Tuning an antibody against a DUF424 protein

The surface this antibody Fv covers runs from a glutamine-rich helix, across a short loop following a second helix, to a lysine near the target's C-terminus. It is mostly polar, with exposed backbone and charges of both signs. The target is a DUF424 domain-containing protein from the DPANN group.

Target sequence: MELAIKIHSSYRNVVALADLDLVGKKFEQDKRQLDIRENFYQEKTITQEEAIQLLQQQADQDSTFNIVGPKAIETAKQAGVISEANTCTVDNIPFALKLA

Starting antibody: VH: EVQLQESGPSLVKPSQTLSLTCSVTGDSRTIPRWSWIRKFPGNKLEYMGYISSDGSTYYHPSLKSRISITRDTSKNQYYLQLNSVTTEDTATYYCASKSGSVWGAGTTVTVSS VL: DIVLTQSPATLSVTPGDSVSLSCRASQSISTLLHWYQQKSHESPRLLIKYTNQLESGIPSRFSGSGSGTDFTLSINSVETEDFGMYFCQQRLNLPWTFGGGTKLEIK

Backbone model:
Amino acid sequence: MELAIKIHSSYRNVVALADLDLVGKKFEQDKRQLDIRENFYQEKTITQEEAIQLLQQQADQDSTFNIVGPKAIETAKQAGVISEANTCTVDNIPFALKLA
Amino acid sequence: EVQLQESGPSLVKPSQTLSLTCSVTGDSRTIPRWSWIRKFPGNKLEYMGYISSDGSTYYHPSLKSRISITRDTSKNQYYLQLNSVTTEDTATYYCASKSGSVWGAGTTVTVSS
Amino acid sequence: DIVLTQSPATLSVTPGDSVSLSCRASQSISTLLHWYQQKSHESPRLLIKYTNQLESGIPSRFSGSGSGTDFTLSINSVETEDFGMYFCQQRLNLPWTFGGGTKLEIK
Repeated sequence: MELAIKIHSSYRNVVALADLDLVGKKFEQDKRQLDIRENFYQEKTITQEEAIQLLQQQADQDSTFNIVGPKAIETAKQAGVISEANTCTVDNIPFALKLA
Repeated sequence: EVQLQESGPSLVKPSQTLSLTCSVTGDSRTIPRWSWIRKFPGNKLEYMGYISSDGSTYYHPSLKSRISITRDTSKNQYYLQLNSVTTEDTATYYCASKSGSVWGAGTTVTVSS
Repeated sequence: DIVLTQSPATLSVTPGDSVSLSCRASQSISTLLHWYQQKSHESPRLLIKYTNQLESGIPSRFSGSGSGTDFTLSINSVETEDFGMYFCQQRLNLPWTFGGGTKLEIK
């Protein structure tokens, strides 16, 4: 299973992780939108296992997380970076924004 | 430069609640994500759970009905509460960073009548 | 839960020997394995992260290898301060379980 990832360097890094097959798509529900832009989520592709390690290392560095898609969300939960309480949906697409 | 120190009772009676404190110093540059781990007689280590920066927790499934991990960020302290203890909870208890890179000295708790 | 089996339980060596400690997982854990050292009357110390990443401040005589289910901690030319317990821990699935340990002792 492969995922799209991009790490945005800043004072607190932003780790953008998405299901590879969702990159480039847009989802809308009511007044909310998920716009899964390639330039934000995809610098490279990684496997699920590589993502788990990278997410854990980034969490240790106080990074923030922007995670979109069912495969990406499951990976982040497995890594212990997010919980079910952090997860929301737009048009049945799960996502999580974790600032801490 | 981050230092962790566990404190609390060394003896607890069966059926009572075990309460431990982890005090963190030198933490101005470190992420406040902390774990509790215990070591039983016989060198068996058990990962009990953690608390993350946003206050969210994870608990080992076998402990989920009895365990609570909480914090007071103003005091830079993290707490373990384990209810309804038995002699099988006798162990050395450690607080540690979630990454495992920093550990406290440990505190030995005996559960006995 | 993922079970980690460490072998041997005890390894007796002379300072200067090179040694290998084994950790075997009950299912594949990819490379998500940490190694810790615990000396008598001390807390555990992280040696190696993610199979082969040496923690800052750990001597280069320590190294790790493996993937999947079979992992090795190697110590090239054991020094007197290296005697103690060694534990592996998997980080793939919560709860992050530990192995039973290997005691490295002086012959």

Every structure and binding outcome here comes from a prediction model, not from measurement. Numbering is sequential along each chain. H: and L: mark the antibody's heavy and light chains, and residues without a prefix belong to the target. Each variant is compared with the baseline, the best design so far.

We begin with H:R33K in CDR-H1, where the arginine rests on A59, hydrogen bonds to its backbone and forms a salt bridge with D60. The predicted outcome is a large decline in binding, with no reliable placement on the target. Lysine keeps the charge, but probably cannot reach two partners as arginine's broad guanidinium group does.

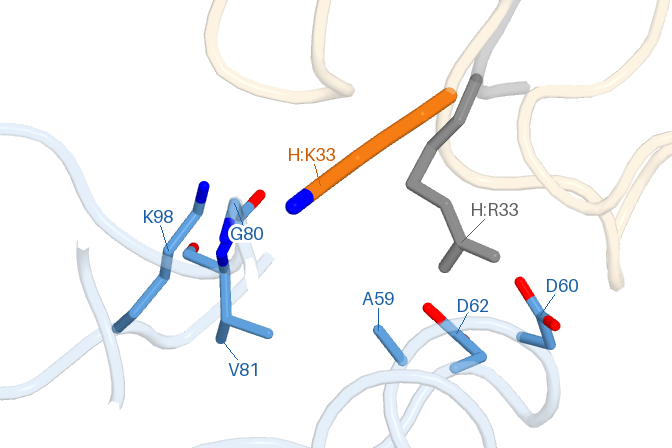
H:R33K laid over the baseline's pose near A59 and D60, with the old side chain gray, the new one orange and target residues blue. Dashes in these pictures mark polar contacts in a single prediction; the text follows the consensus of the predictions, so the two can differ.

H:S53W replaces a CDR-H2 serine that only grazes A100. This variant is the weaker predicted binder, and its pose is uncertain. Tryptophan may be too bulky for the space beside the target's C-terminus.

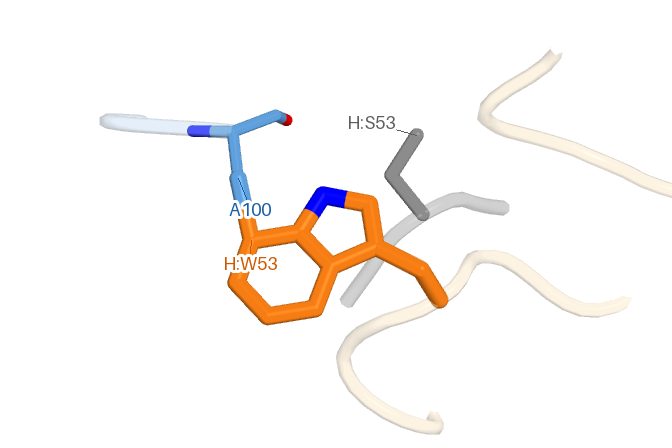
H:S53W beside A100.

L:R91Q changes a CDR-L3 arginine whose backbone hydrogen bonds to Q56. The modelled interaction is badly undermined, and no convincing pose emerges. Glutamine has the same backbone, so that contact does not explain the loss.

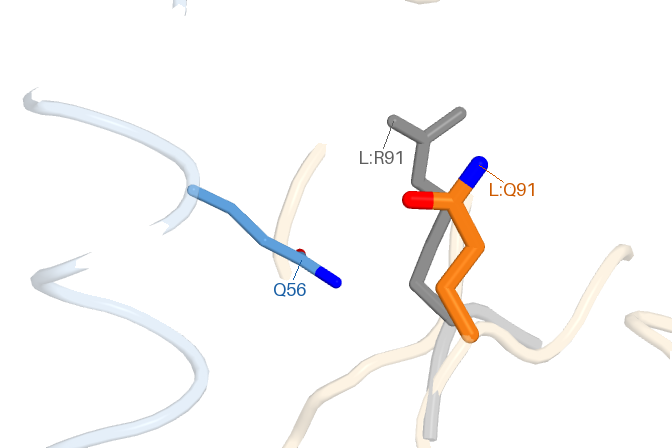
L:R91Q beside Q56.

H:P32G + L:T31N alters a CDR-H1 proline with no steady target contact and a CDR-L1 threonine that hydrogen bonds to Q53. The pair sharply reduces predicted binding and leaves the docking unclear. Glycine may loosen the loop, or asparagine may miss Q53, but the effects cannot be separated.

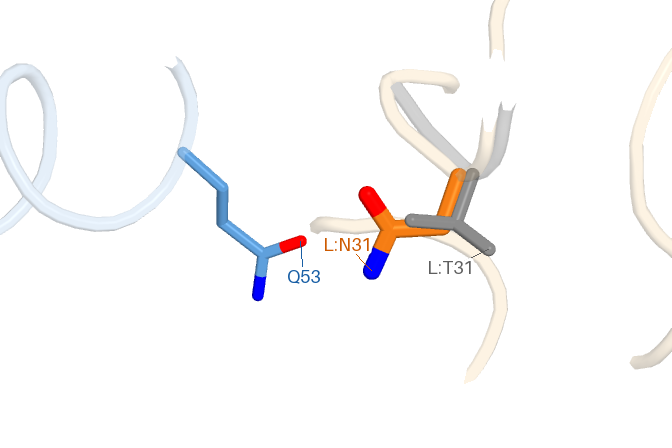
L:T31N near Q53, laid over the baseline's pose.

In H:S56V + L:Y50L, the CDR-H2 serine just brushes K98, while the CDR-L2 tyrosine lies against Q53 and Q57 and hydrogen bonds to Q56. Computed binding is much weaker, without a dependable pose. Leucine lacks both the flat ring and the hydroxyl that suit these glutamines, though the valine could also contribute.

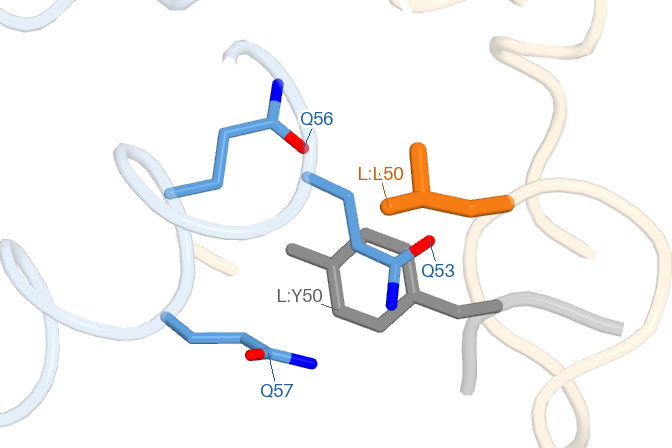
L:Y50L with Q53, Q56 and Q57.

H:S52E puts an acid in place of another CDR-H2 serine at the edge of K98. The predicted outcome is essentially no change. The glutamate forms a salt bridge with K98 and H:S56 gains a hydrogen bond to S83, but H:R33 loses its bridge to D60. These shifts may cancel out, and the baseline stays.

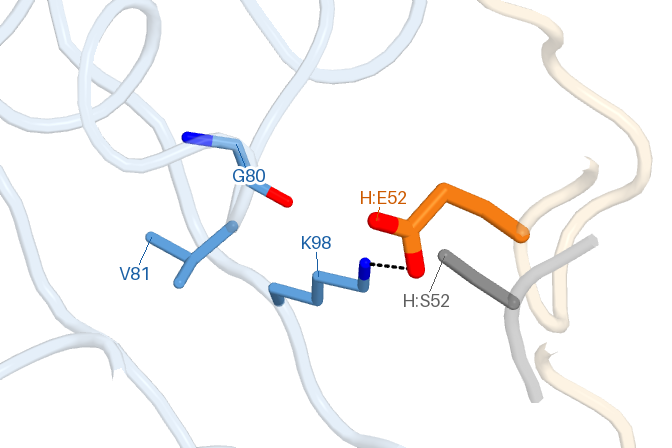
H:S52E with G80, V81 and K98.

H:D54N + H:S99Y + L:R91Q changes a CDR-H2 aspartate paired with K98, a CDR-H3 serine skimming D60, and the arginine beside Q56. This is a far weaker predicted binder, with no settled pose. Neutral asparagine cannot form the salt bridge, but L:R91Q was already costly alone, so little can be said about the other two.

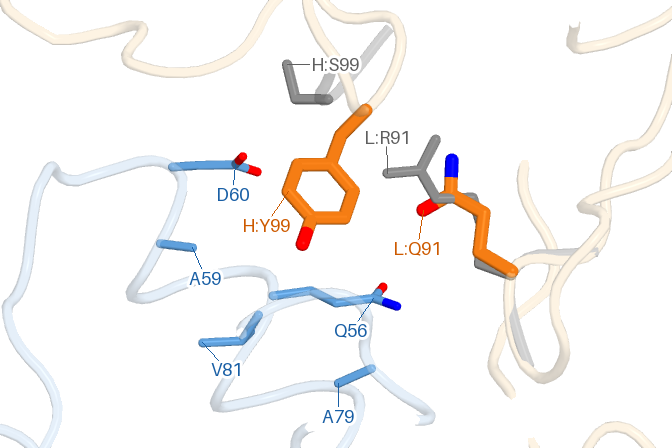
H:S99Y + L:R91Q near Q56, A59 and D60, laid over the baseline's pose.

H:S52R returns to the serine that lightly touches K98. The modelled interaction is severely undermined, and the antibody cannot be placed with confidence. A long, positive side chain probably crowds and repels the lysine.

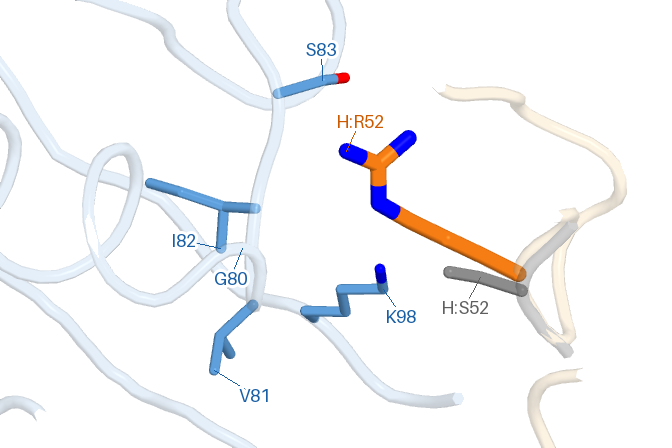
H:S52R near G80, V81 and K98, laid over the baseline's pose.

H:S56T + L:N93F swaps the serine brushing K98 and a CDR-L3 asparagine that hydrogen bonds to Q78. Together they greatly reduce predicted binding, leaving no trustworthy pose. Phenylalanine cannot make that hydrogen bond and is the more drastic substitution, although neither is isolated here.

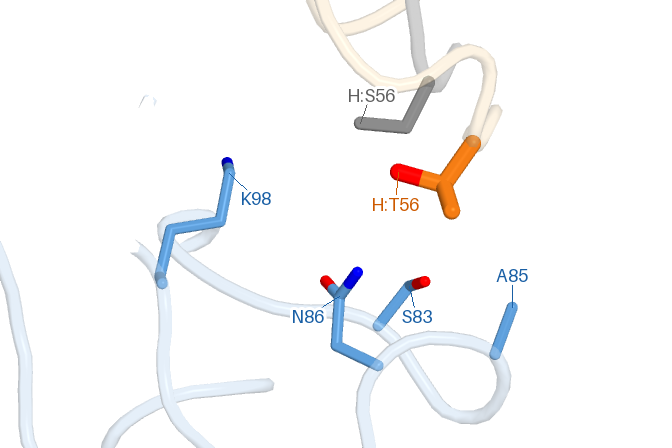
H:S56T with S83, N86 and K98.

L:L32T shrinks a CDR-L1 leucine that sits against I52 and Q53. Computed binding is weaker, and the pose is in doubt. A shorter, more polar side chain likely leaves this small hydrophobic patch poorly covered.

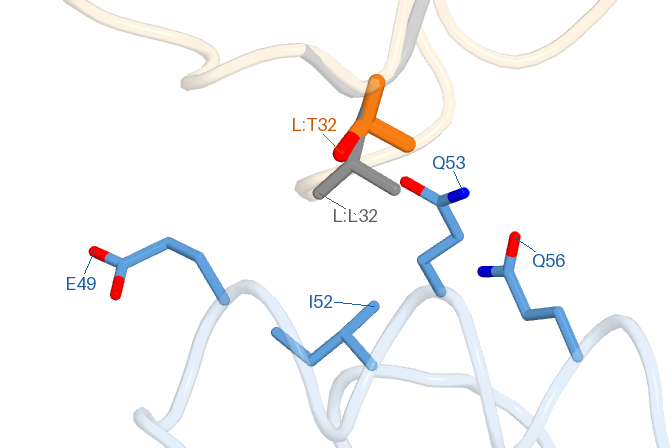
L:L32T near I52 and Q53, laid over the baseline's pose.

L:N93D turns the amide that bonds to Q78 into an acid. The predicted outcome is a steep decline, with no clear binding mode. The shape hardly changes, which suggests that the site needs a hydrogen bond donor or dislikes negative charge.

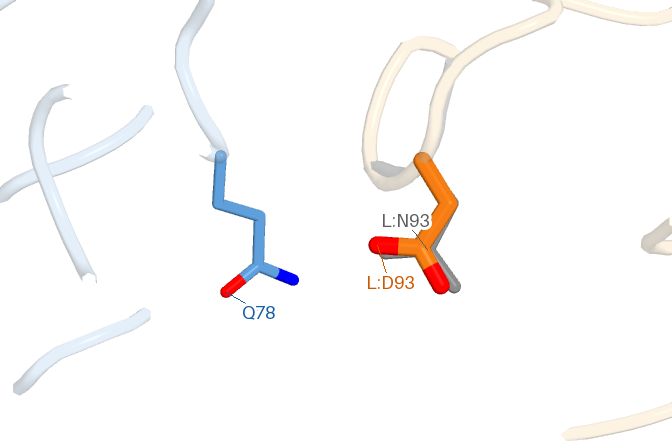
L:N93D near Q78, laid over the baseline's pose.

H:D54E + L:Y50D lengthens the acid paired with K98 and replaces the tyrosine lying on the glutamine-rich helix. The variant is a much weaker predicted binder and docks unreliably. Losing the ring is a plausible cause, though the longer acid may also fit poorly.

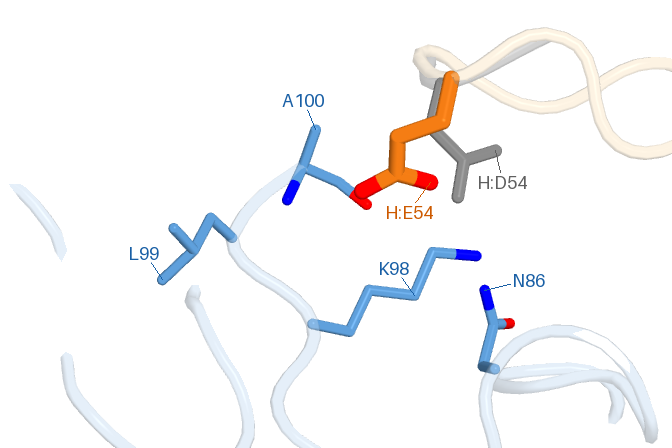
H:D54E near N86 and K98, laid over the baseline's pose.

H:S52D again changes the serine at the edge of K98. The modelled interaction is reinforced, and this becomes the baseline. The aspartate joins H:D54 in forming a salt bridge with K98, and the H:R33 bridge to D60 survives. Being one carbon shorter than glutamate, it probably reaches the lysine without shifting the rest of the interface.

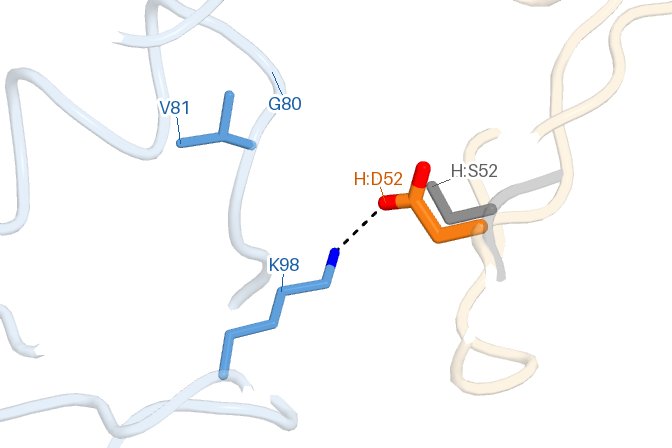
H:S52D with G80, V81 and K98.

H:D52E + H:S56E + L:R91A changes that new partner of K98, the serine now skimming S83, N86 and K98, and the arginine beside Q56. The combination reduces predicted binding. H:E52 still pairs with K98, H:E56 rests on A85, and L:A91 keeps the backbone bond to Q56. Elsewhere, L:K49 gains a salt bridge with D60 while L:S30 loses touch with E49. The longer acid at H:52 may account for part of the decline, but the contacts point to no single cause.

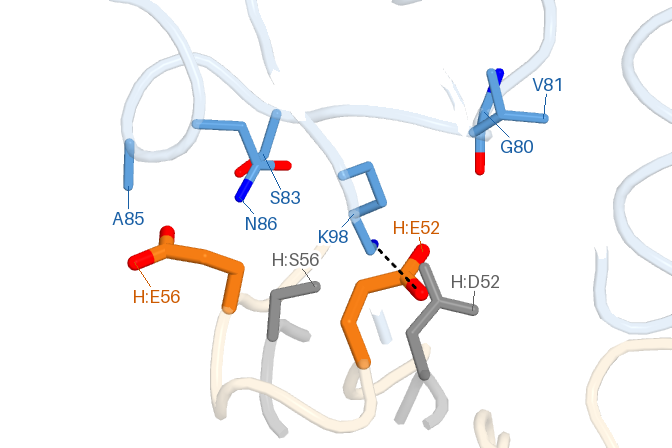
H:D52E + H:S56E with S83, A85 and K98.

H:D52E + L:L32I + L:R91S alters the same partner of K98, the leucine on I52 and Q53, and the arginine beside Q56. Computed binding is far weaker, with no credible pose. Isoleucine branches close to the backbone, as threonine does, and may fit the helix poorly, but all three positions have been sensitive before.

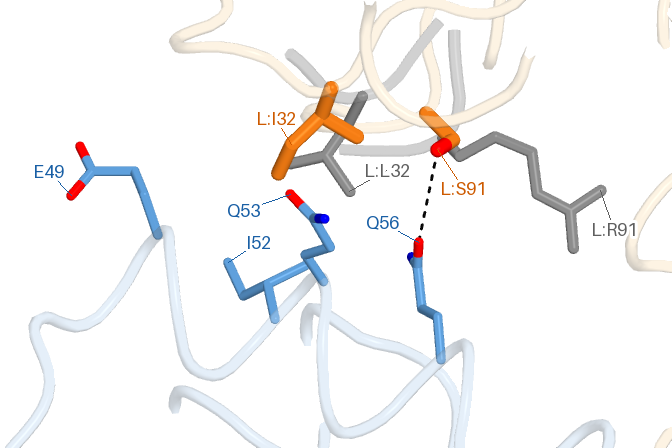
L:L32I + L:R91S with I52, Q53 and Q56.

H:P32K + H:S53H replaces the proline that has no steady contact and the serine grazing A100. The predicted outcome is an improvement, and both mutations are carried forward. The histidine lies against K98 and A100 and hydrogen bonds to the backbone of L99, while the lysine finds no steady partner. A compact polar ring plausibly fits where tryptophan does not, though the lysine may help indirectly.

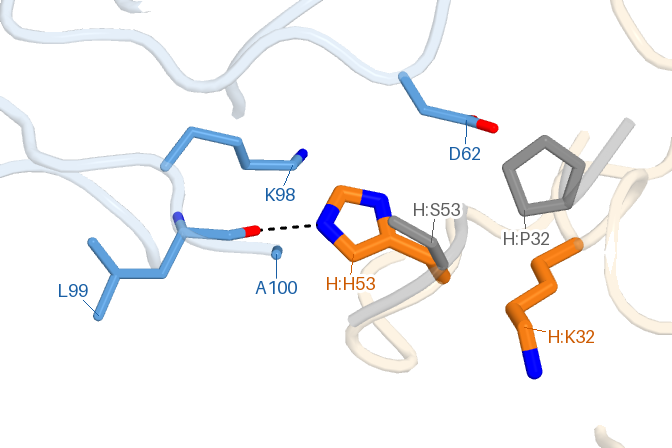
H:P32K + H:S53H with D62, K98, L99 and A100.

H:W34P + H:K98A + L:E55L changes a CDR-H1 tryptophan, a CDR-H3 lysine and a CDR-L2 glutamate. Only the lysine has a steady target contact, a hydrogen bond to the backbone of G80. This variant is the stronger predicted binder and becomes the baseline. None of the new residues holds a steady contact, but H:K32 now rests on D60 and forms a salt bridge with D62. H:R33 moves its backbone partner from A59 to G80, and L:T31 loses its bond to Q53. The gain seems indirect, perhaps from a reshaped CDR-H1, and no single mutation can take the credit.

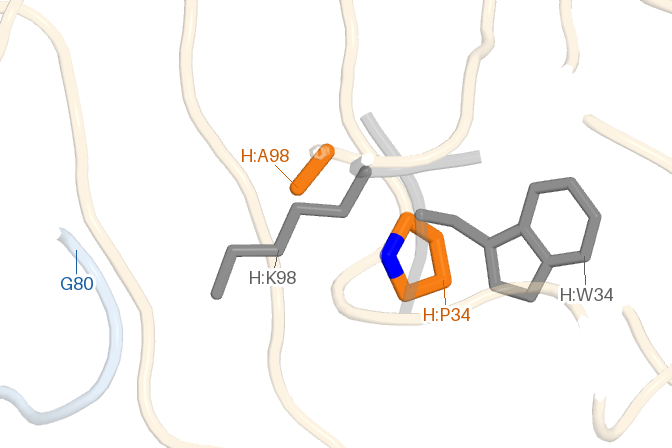
H:W34P + H:K98A with G80.

H:D54H + L:S30R + L:Y50H replaces the aspartate that now engages both N86 and K98, a CDR-L1 serine resting on E49, and the tyrosine on the glutamines. The modelled interaction is heavily undermined, and the pose is unresolved. Arginine could in principle pair with E49, but any benefit is probably outweighed by losing the acid and the tyrosine.

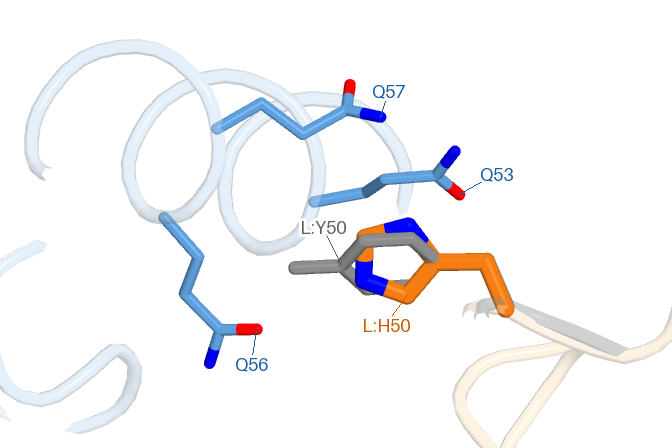
L:Y50H near Q53, Q56 and Q57, laid over the baseline's pose.

The best design overall carries H:P32K + H:W34P + H:S52D + H:S53H + H:K98A + L:E55L. It is predicted to bind far better than the starting antibody, with a confidently modelled interface.

Final antibody: VH: EVQLQESGPSLVKPSQTLSLTCSVTGDSRTIKRPSWIRKFPGNKLEYMGYIDHDGSTYYHPSLKSRISITRDTSKNQYYLQLNSVTTEDTATYYCASASGSVWGAGTTVTVSS VL: DIVLTQSPATLSVTPGDSVSLSCRASQSISTLLHWYQQKSHESPRLLIKYTNQLLSGIPSRFSGSGSGTDFTLSINSVETEDFGMYFCQQRLNLPWTFGGGTKLEIK

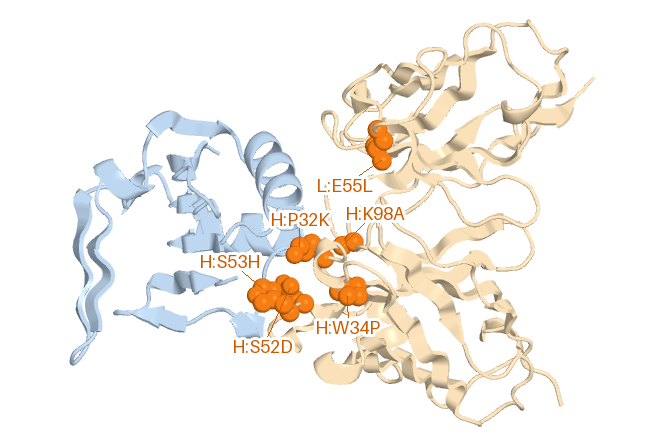
The final complex, with the target pale blue, the antibody pale orange and side chains that differ from the start as orange spheres.

So what does this target want? Around its K98, the predictions favor short acids at H:52 and H:54, with a compact polar ring at H:53 reaching the backbone of L99. Around D60 and D62 they favor positive charge, with arginine at H:33 and lysine at H:32. The backbone of G80 takes hydrogen bonds from H:R33 and H:Y50, and L:L94 sits against it. On the light chain, they favor keeping tyrosine at L:50 across the glutamines, leucine at L:32 on I52, a neutral amide at L:93 beside Q78 and, for less obvious reasons, arginine at L:91.

The predictions argue against positive charge at H:52, a very bulky ring at H:53 and a short polar residue at L:32. Every variant that replaces H:D54 or L:Y50 also fares poorly, though always alongside other mutations. Even conservative swaps deserve caution, since lysine at H:33 and aspartate at L:93 each cause a large predicted loss on their own.